# Shaping a minibinder against thiamine phosphate synthase

The surface in question is a largely helical patch on thiamine phosphate synthase from Bacteroidota, where an exposed tryptophan and small nonpolar side chains lie among charged ones. A 94-residue minibinder covers it. Nothing here is measured: every structure and binding outcome is a computed prediction.

Target sequence: MEMKRPHGVYLVVDPKRDWPELLRQLTRALEGGLGLVQVWNHWAEGISRKQKLDFLGEVAARCGEYGVPVLMHEDWALAREAGLQGVHFDEIPADPAAIRMALEGSMIGVTVGNDLEKIERAGELGVDYISFCAVFPSSSVGSCEIVRPENIRAARGVTDVPIFLSGGIRPGNLSRLAGLDFDGVAVISGILDAADPAAAVAAYRGALLELKN

Starting binder: LNLDSLQSLIILMEVYIEQNPKNSEKAEKSFVEIEEIYSKLQKIEDSSSDSSSDSSSDSSSEFESLLSRIEDKIEKLKPFFSDEQKDVVRKFLQ

Predicted structure:
Amino acid sequence: MEMKRPHGVYLVVDPKRDWPELLRQLTRALEGGLGLVQVWNHWAEGISRKQKLDFLGEVAARCGEYGVPVLMHEDWALAREAGLQGVHFDEIPADPAAIRMALEGSMIGVTVGNDLEKIERAGELGVDYISFCAVFPSSSVGSCEIVRPENIRAARGVTDVPIFLSGGIRPGNLSRLAGLDFDGVAVISGILDAADPAAAVAAYRGALLELKN
Amino acid sequence: LNLDSLQSLIILMEVYIEQNPKNSEKAEKSFVEIEEIYSKLQKIEDSSSDSSSDSSSDSSSEFESLLSRIEDKIEKLKPFFSDEQKDVVRKFLQ
């Protein structure tokens, strides 16, 4: 039997934020019904590996109470040491077969964009999902090109794995993605900056459910 | 070269050694030495204070010496790897 098929609301946690407040917000967001959590490899200067492992332990403990998998962004050795459920890569790493072996049993996701060949190359890594980095322009997720809708549609012809969309997505603009075949959305500030993170997550979930109709 | 990248490289080299068993005795011996040096590096990092005025002391000098030693040991391990694997190791060490 395959592990849980990833879908729904995928929260990205930014560890440069204040940790006590961030962990409280995470607990509130979990109450709203998260599908996945990723810890962004975006540490403040001077944070030791021990501090990273302690923080990841705190995230894992909270998510574990809800059965929500935790993934580490990029740092797959840290994810393995922390006993996390997976890793998310922005770029396909060198020697993907060796890394797949080192991460046996872990969930792996890869960021894709307008290059459909990248989806095929991700197959060597045995990915469990893909994500598109920049759907709307106001994203704070970095220098991703805006993804063209035809490439999102074409991805379904290349892979059967779950597809996540990210970049500037809000409950109010999700209807603009109607007709695209995807399985969830990844969000940072729309949840972490909300006055009520649980309500924010529920709003994303409600908007996703309405797109099915 | 930082300790997070070094940990990733050490894990990959373990996979590479397991894939090439005909030279494994010498390669495994060298790999054990690399792991021992890495353990010492990690202990220094875990116990260090944030005081930069003390970083030129014995702890900082020992850290640099261990980094040089582990890099030298990794270079001596590379002949047991394929050309593609050597290229991966080279990229990590830059």

The binder's first helix runs from target Arg49 and Lys52, past Asp75, Trp76, Ala77 and Arg80, to Asp95, Ala98 and Met101. Its fourth helix reaches target Ala94. Each step makes substitutions in the binder's parent sequence, meaning the best design so far.

## The first helix and its neighbor

Binder Tyr16 lies against target Asp95 and hydrogen-bonds to it, while binder Gln42 grazes target Arg49. If you try Tyr16Asn/Gln42Glu, what would you anticipate? A predicted decline, with no reliable placement of the binder. Losing the aromatic ring may be the cost, but the two substitutions cannot be separated.

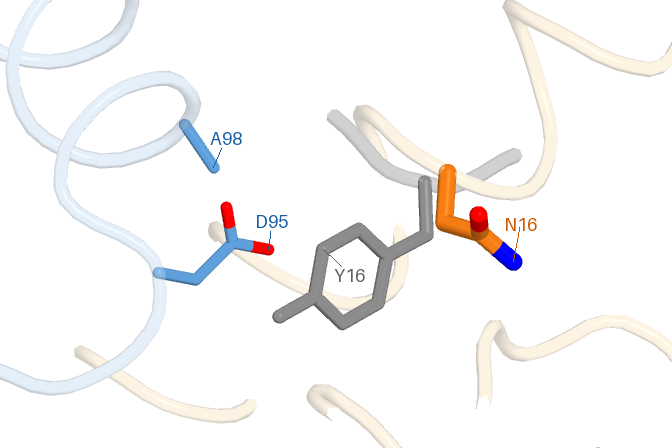
Tyr16Asn, overlaid on the parent's pose near target Asp95 and Ala98, with the old side chain gray, the new one orange and target residues blue. Throughout, dashed lines are the polar contacts of just the one model drawn; only those that persist from model to model count as bonds in the text.

Binder Ser8 rests on target Trp76. Would Ser8Asn strengthen the grip? Yes, greatly, in the prediction, and it is carried forward. Asn8 hydrogen-bonds to target Asp75 and the backbone of Trp76 and Ala77, probably because its amide reaches partners that serine cannot. Elsewhere, binder Glu14 gains a salt bridge to target Arg80, while binder Gln19 and Phe92 settle against target Met101 and Trp76, respectively.

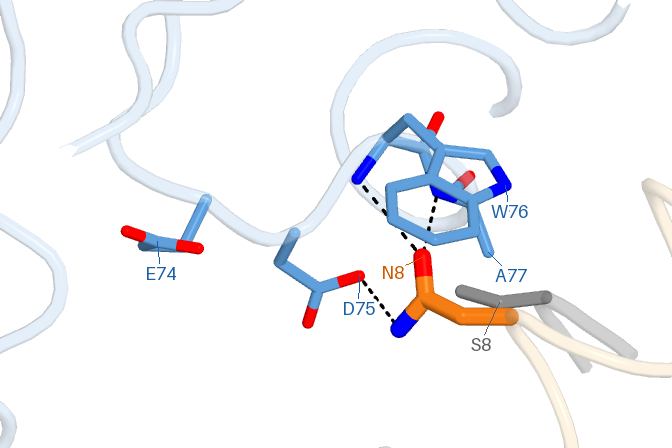
Ser8Asn beside target Asp75, Trp76 and Ala77.

Binder Gln7 hydrogen-bonds to target Arg49 and touches Ala77. How does Gln7Met stack up against the parent sequence? Ahead in predicted binding, so it stays. Met7 gives up the hydrogen bond and lies against both residues, suggesting that the arginine's hydrocarbon stretch makes a useful nonpolar surface.

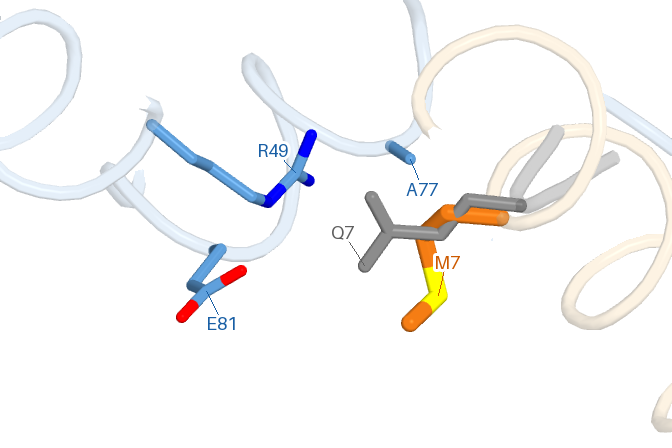
Gln7Met near target Arg49, Ala77 and Glu81.

Binder Gln42, on the second helix, now also leans on target Arg49. Is Gln42Met expected to keep, gain or lose binding? It is predicted to lose a great deal. Met42 still touches Arg49, so the contacts leave the loss unexplained.

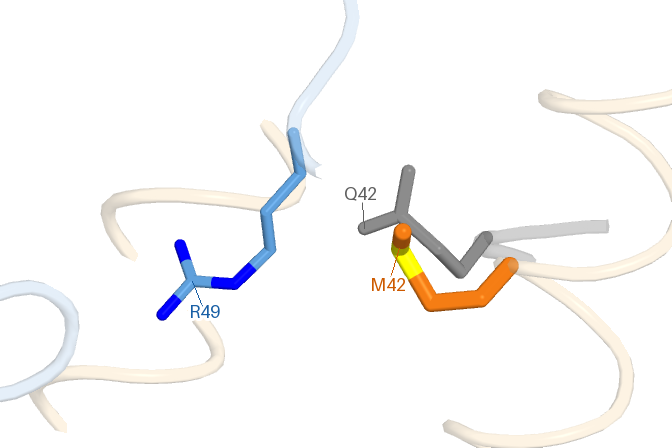
Gln42Met beside target Arg49.

Binder Val15 sits against target Ala98, Met101 and Ala102, binder Tyr38 brushes target Arg49, and binder Glu84 has no lasting contact. What would you anticipate from Val15Pro/Tyr38Ala/Glu84Asp? A steep predicted decline, with no trustworthy bound structure. Proline is the natural suspect, since it interrupts a helix's backbone hydrogen bonds, though it is not tested alone.

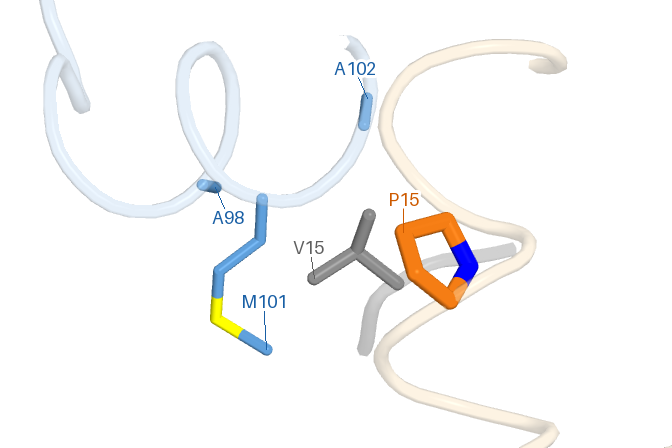
Val15Pro, overlaid on the parent's pose near target Ala98, Met101 and Ala102.

Binder Asp4 forms salt bridges with target Arg49 and Lys52, despite the like-charged Asp75 nearby. Binder Leu12 nestles against target Trp76, Ala98 and Ile99, and binder Glu14 pairs with target Arg80. Would Asp4Tyr/Leu12Lys/Glu14Gln strengthen the grip? No, the modelled grip is far weaker and the binder's position uncertain. Removing two paired negative charges and putting lysine on a nonpolar patch could each contribute.

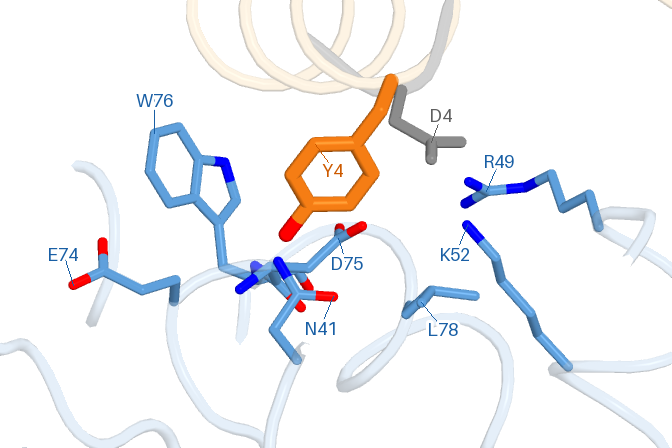
Asp4Tyr, overlaid on the parent's pose near target Arg49, Lys52 and Asp75.

## Around the tryptophan and the nonpolar patch

Binder Val88, on the fourth helix, touches target Ala94. How does Val88Ile compare with the parent sequence? Roughly level in predicted binding, and the parent stands. Ile88 also reaches target Asp95, but that extra contact seems to add little.

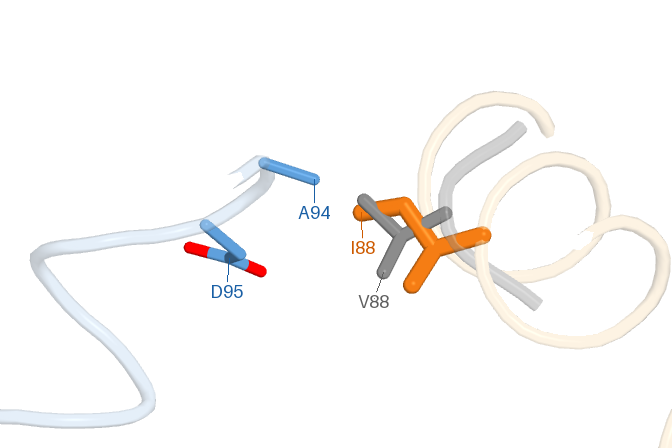
Val88Ile beside target Ala94 and Asp95.

Binder Phe92 lies against target Trp76. Should Phe92Arg keep, gain or lose binding? The predicted loss is large, and no dependable complex emerges. Arginine can stack on tryptophan, but this site apparently prefers an uncharged ring.

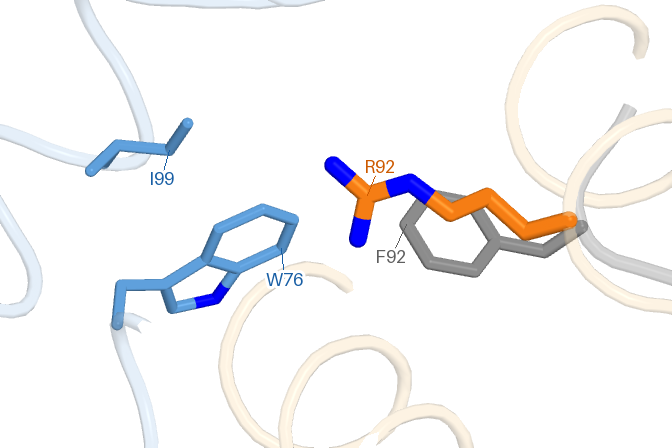
Phe92Arg, overlaid on the parent's pose near target Trp76 and Ile99.

Binder Ile11 meets target Trp76, Ala77 and Arg80, while binder Phe31 has no regular target partner. If you try Ile11Val/Phe31Leu, what would you expect? A predicted improvement, and both are retained. Val11 keeps the same partners and Leu31 gains none, so the contacts offer no explanation. A better fit at the interface or within the binder is possible.

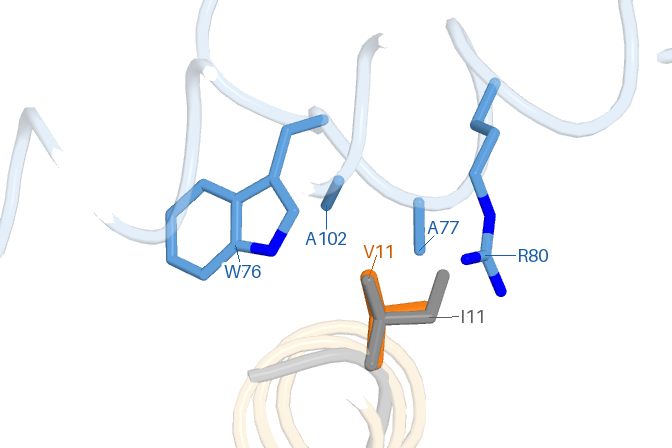
Ile11Val among target Trp76, Ala77 and Arg80.

Binder Gln19 rests on target Met101, binder Tyr38 skims target Arg49, and binder Val88 touches target Ala94. Would Gln19Met/Tyr38Ala/Val88Ile tighten the hold? Yes, predicted binding strengthens, and this becomes the parent sequence. Met19 stays on target Met101, Ala38 has no lasting contact, and Ile88 adds target Asp95.

The first helix adjusts too: Leu3 meets target Arg49 and Asn8 adds contacts with target Trp76 and Ala77, while Met7 leaves target Ala77 and Leu12 leaves target Ala98. Pairing two nonpolar methionines may help, but no single substitution earns the credit, and Val88Ile alone was neutral.

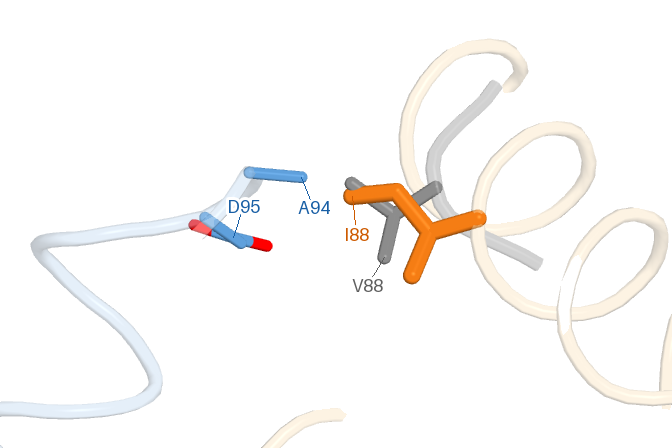
Val88Ile against target Ala94 and Asp95.

## The second helix beside target Ser48 to Lys50

Binder Asp46 touches target Lys50. How does Asp46Glu measure up? About level in the prediction, so it is not adopted. Glu46 keeps the contact and the charge, and its extra length appears unimportant.

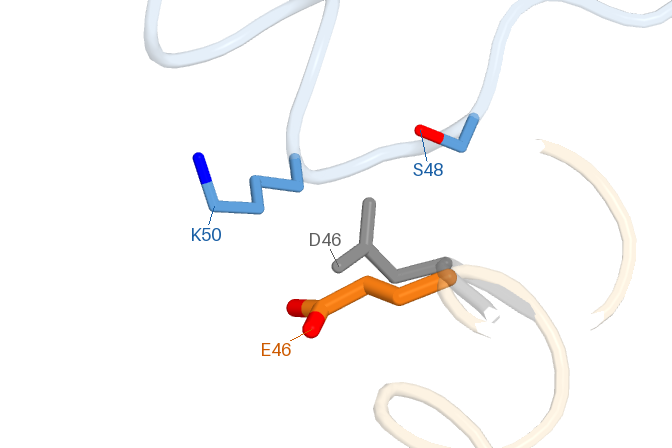
Asp46Glu near target Ser48 and Lys50.

Binder Glu45 sits against target Ser48 and hydrogen-bonds to the backbone of Arg49. Is Glu45Asp expected to keep, gain or lose binding? It is likely to keep it, leaving the parent unchanged. Asp45 makes the same contacts, so either acid seems able to reach.

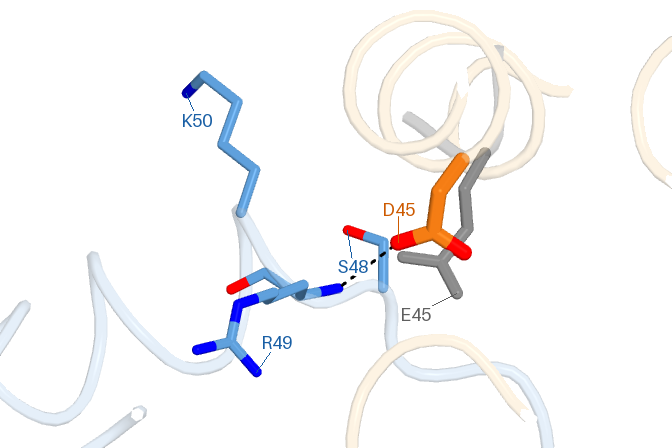
Glu45Asp near target Ser48, Arg49 and Lys50.

## Target Asp95 to Ala102 and the binder's periphery

Binder Tyr16 hydrogen-bonds to target Asp95 and lies against both Asp95 and Ala98. What would you anticipate from Tyr16Phe? Essentially no predicted change, and tyrosine stays. Phe16 retains only the Ala98 contact. Given the earlier decline with Tyr16Asn/Gln42Glu, the ring may matter more than the hydroxyl.

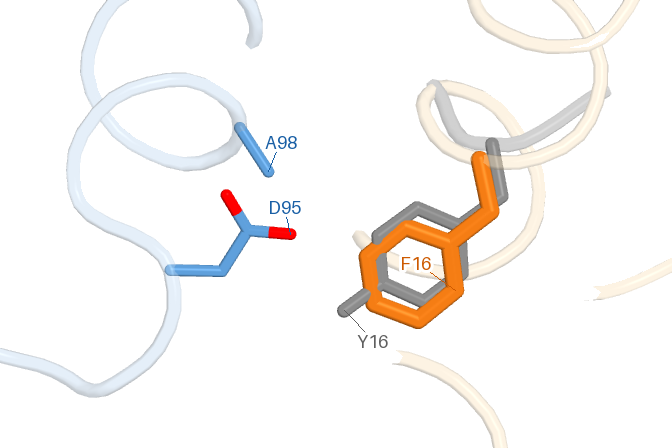
Tyr16Phe beside target Asp95 and Ala98.

Binder Val15 covers target Ala98, Met101 and Ala102, while binder Ala27 has no regular contact. Would Val15Ala/Ala27Lys strengthen the grip? No, it is predicted to weaken it. Ala15 loses Ala102 and Lys27 finds no target partner, so either thinner packing or an indirect effect of the lysine could be responsible.

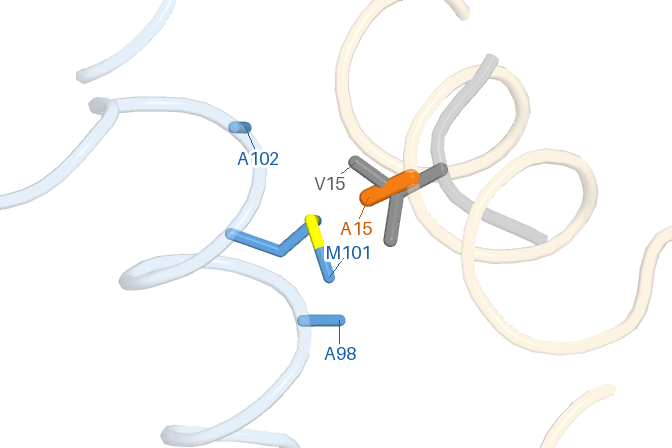
Val15Ala near target Ala98, Met101 and Ala102.

With binder Val15 on that same patch and binder Ser61 lacking a steady partner, how does Val15Ala/Ser61Ala stack up? Roughly level in predicted binding, and the parent stands. Here Ala15 touches only target Ala98, and Ala61 remains uninvolved. Alanine can thus be tolerated at position 15, which casts suspicion on Ala27Lys in the previous step, unless Ser61Ala compensates here.

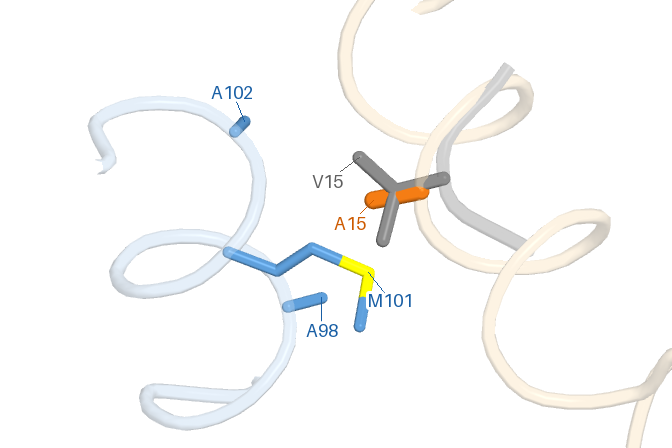
Val15Ala shown with target Ala98, Met101 and Ala102.

Binder Lys40, Lys43 and Asp58 make no lasting target contacts. Should Lys40Glu/Lys43Asp/Asp58Ala keep, gain or lose binding? It is expected to keep it, and is not taken forward. The replacements do not engage the target either, which probably explains why the shift in charge matters so little.

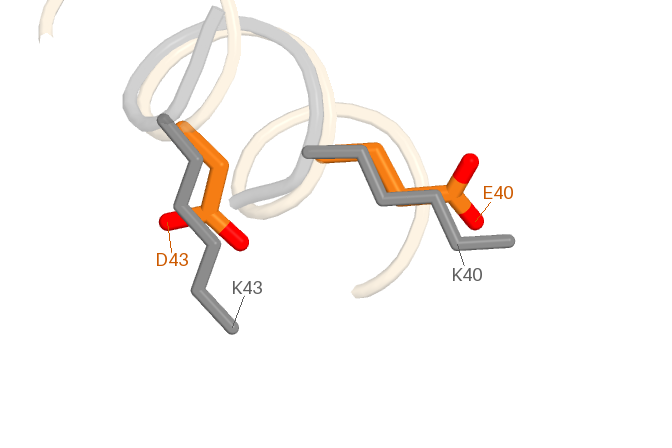
Lys40Glu and Lys43Asp, with no target residue close enough to draw.

Binder Glu18 touches target Met101, and binder Glu45 meets target Ser48 and the Arg49 backbone. What would you anticipate from Glu18Lys/Glu45Asp? Essentially no predicted change, so the parent remains. Asp45 preserves its contacts while Lys18 lets go of Met101, suggesting that this contact is dispensable.

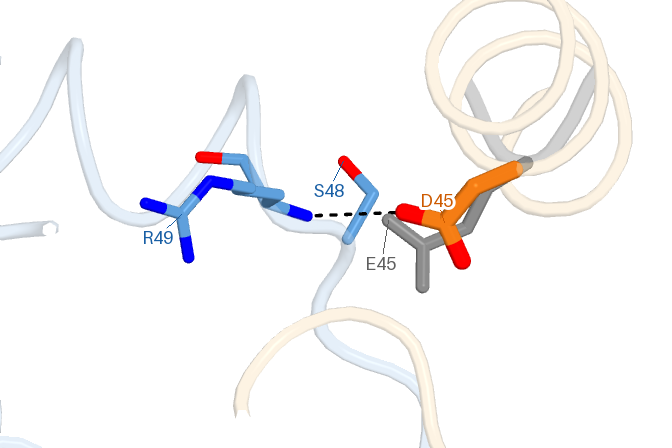
Glu45Asp beside target Ser48 and Arg49.

## What this surface asks of a binder

The best design carries Gln7Met/Ser8Asn/Ile11Val/Gln19Met/Phe31Leu/Tyr38Ala/Val88Ile. It is predicted to bind far better than the starting binder, with a confidently modelled interface.

Best binder: LNLDSLMNLIVLMEVYIEMNPKNSEKAEKSLVEIEEIASKLQKIEDSSSDSSSDSSSDSSSEFESLLSRIEDKIEKLKPFFSDEQKDIVRKFLQ

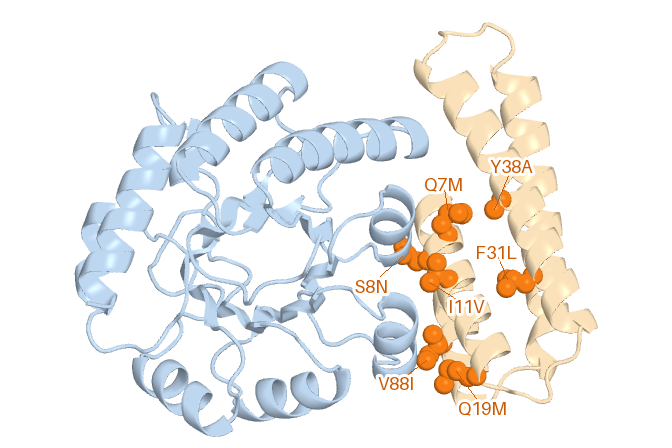
The whole complex, with the target pale blue, the binder pale orange and side chains that differ from the start as orange spheres.

The predictions favor a first helix anchored by Asn8, hydrogen-bonding to target Asp75, Trp76 and Ala77. Nonpolar binder residues Val11, Leu12 and Phe92 surround the target's tryptophan, and Met7 lies along target Arg49. Toward target Ala98 and Met101, the favored binder has a small nonpolar residue at 15, an aromatic ring at 16 and methionine at 19. Its Asp4 pairs with target Arg49 and Lys52, and its Glu14 with target Arg80. Support for binder positions 4, 11, 12, 14, 15 and 19 comes from contacts and combined substitutions.

Either acid serves at binder positions 45 and 46, as does valine or isoleucine at 88. The predictions argue against arginine at 92 and methionine at 42. Less certainly, they discourage proline at 15, asparagine at 16, lysine at 12 or 27, and removing the acids at 4 and 14.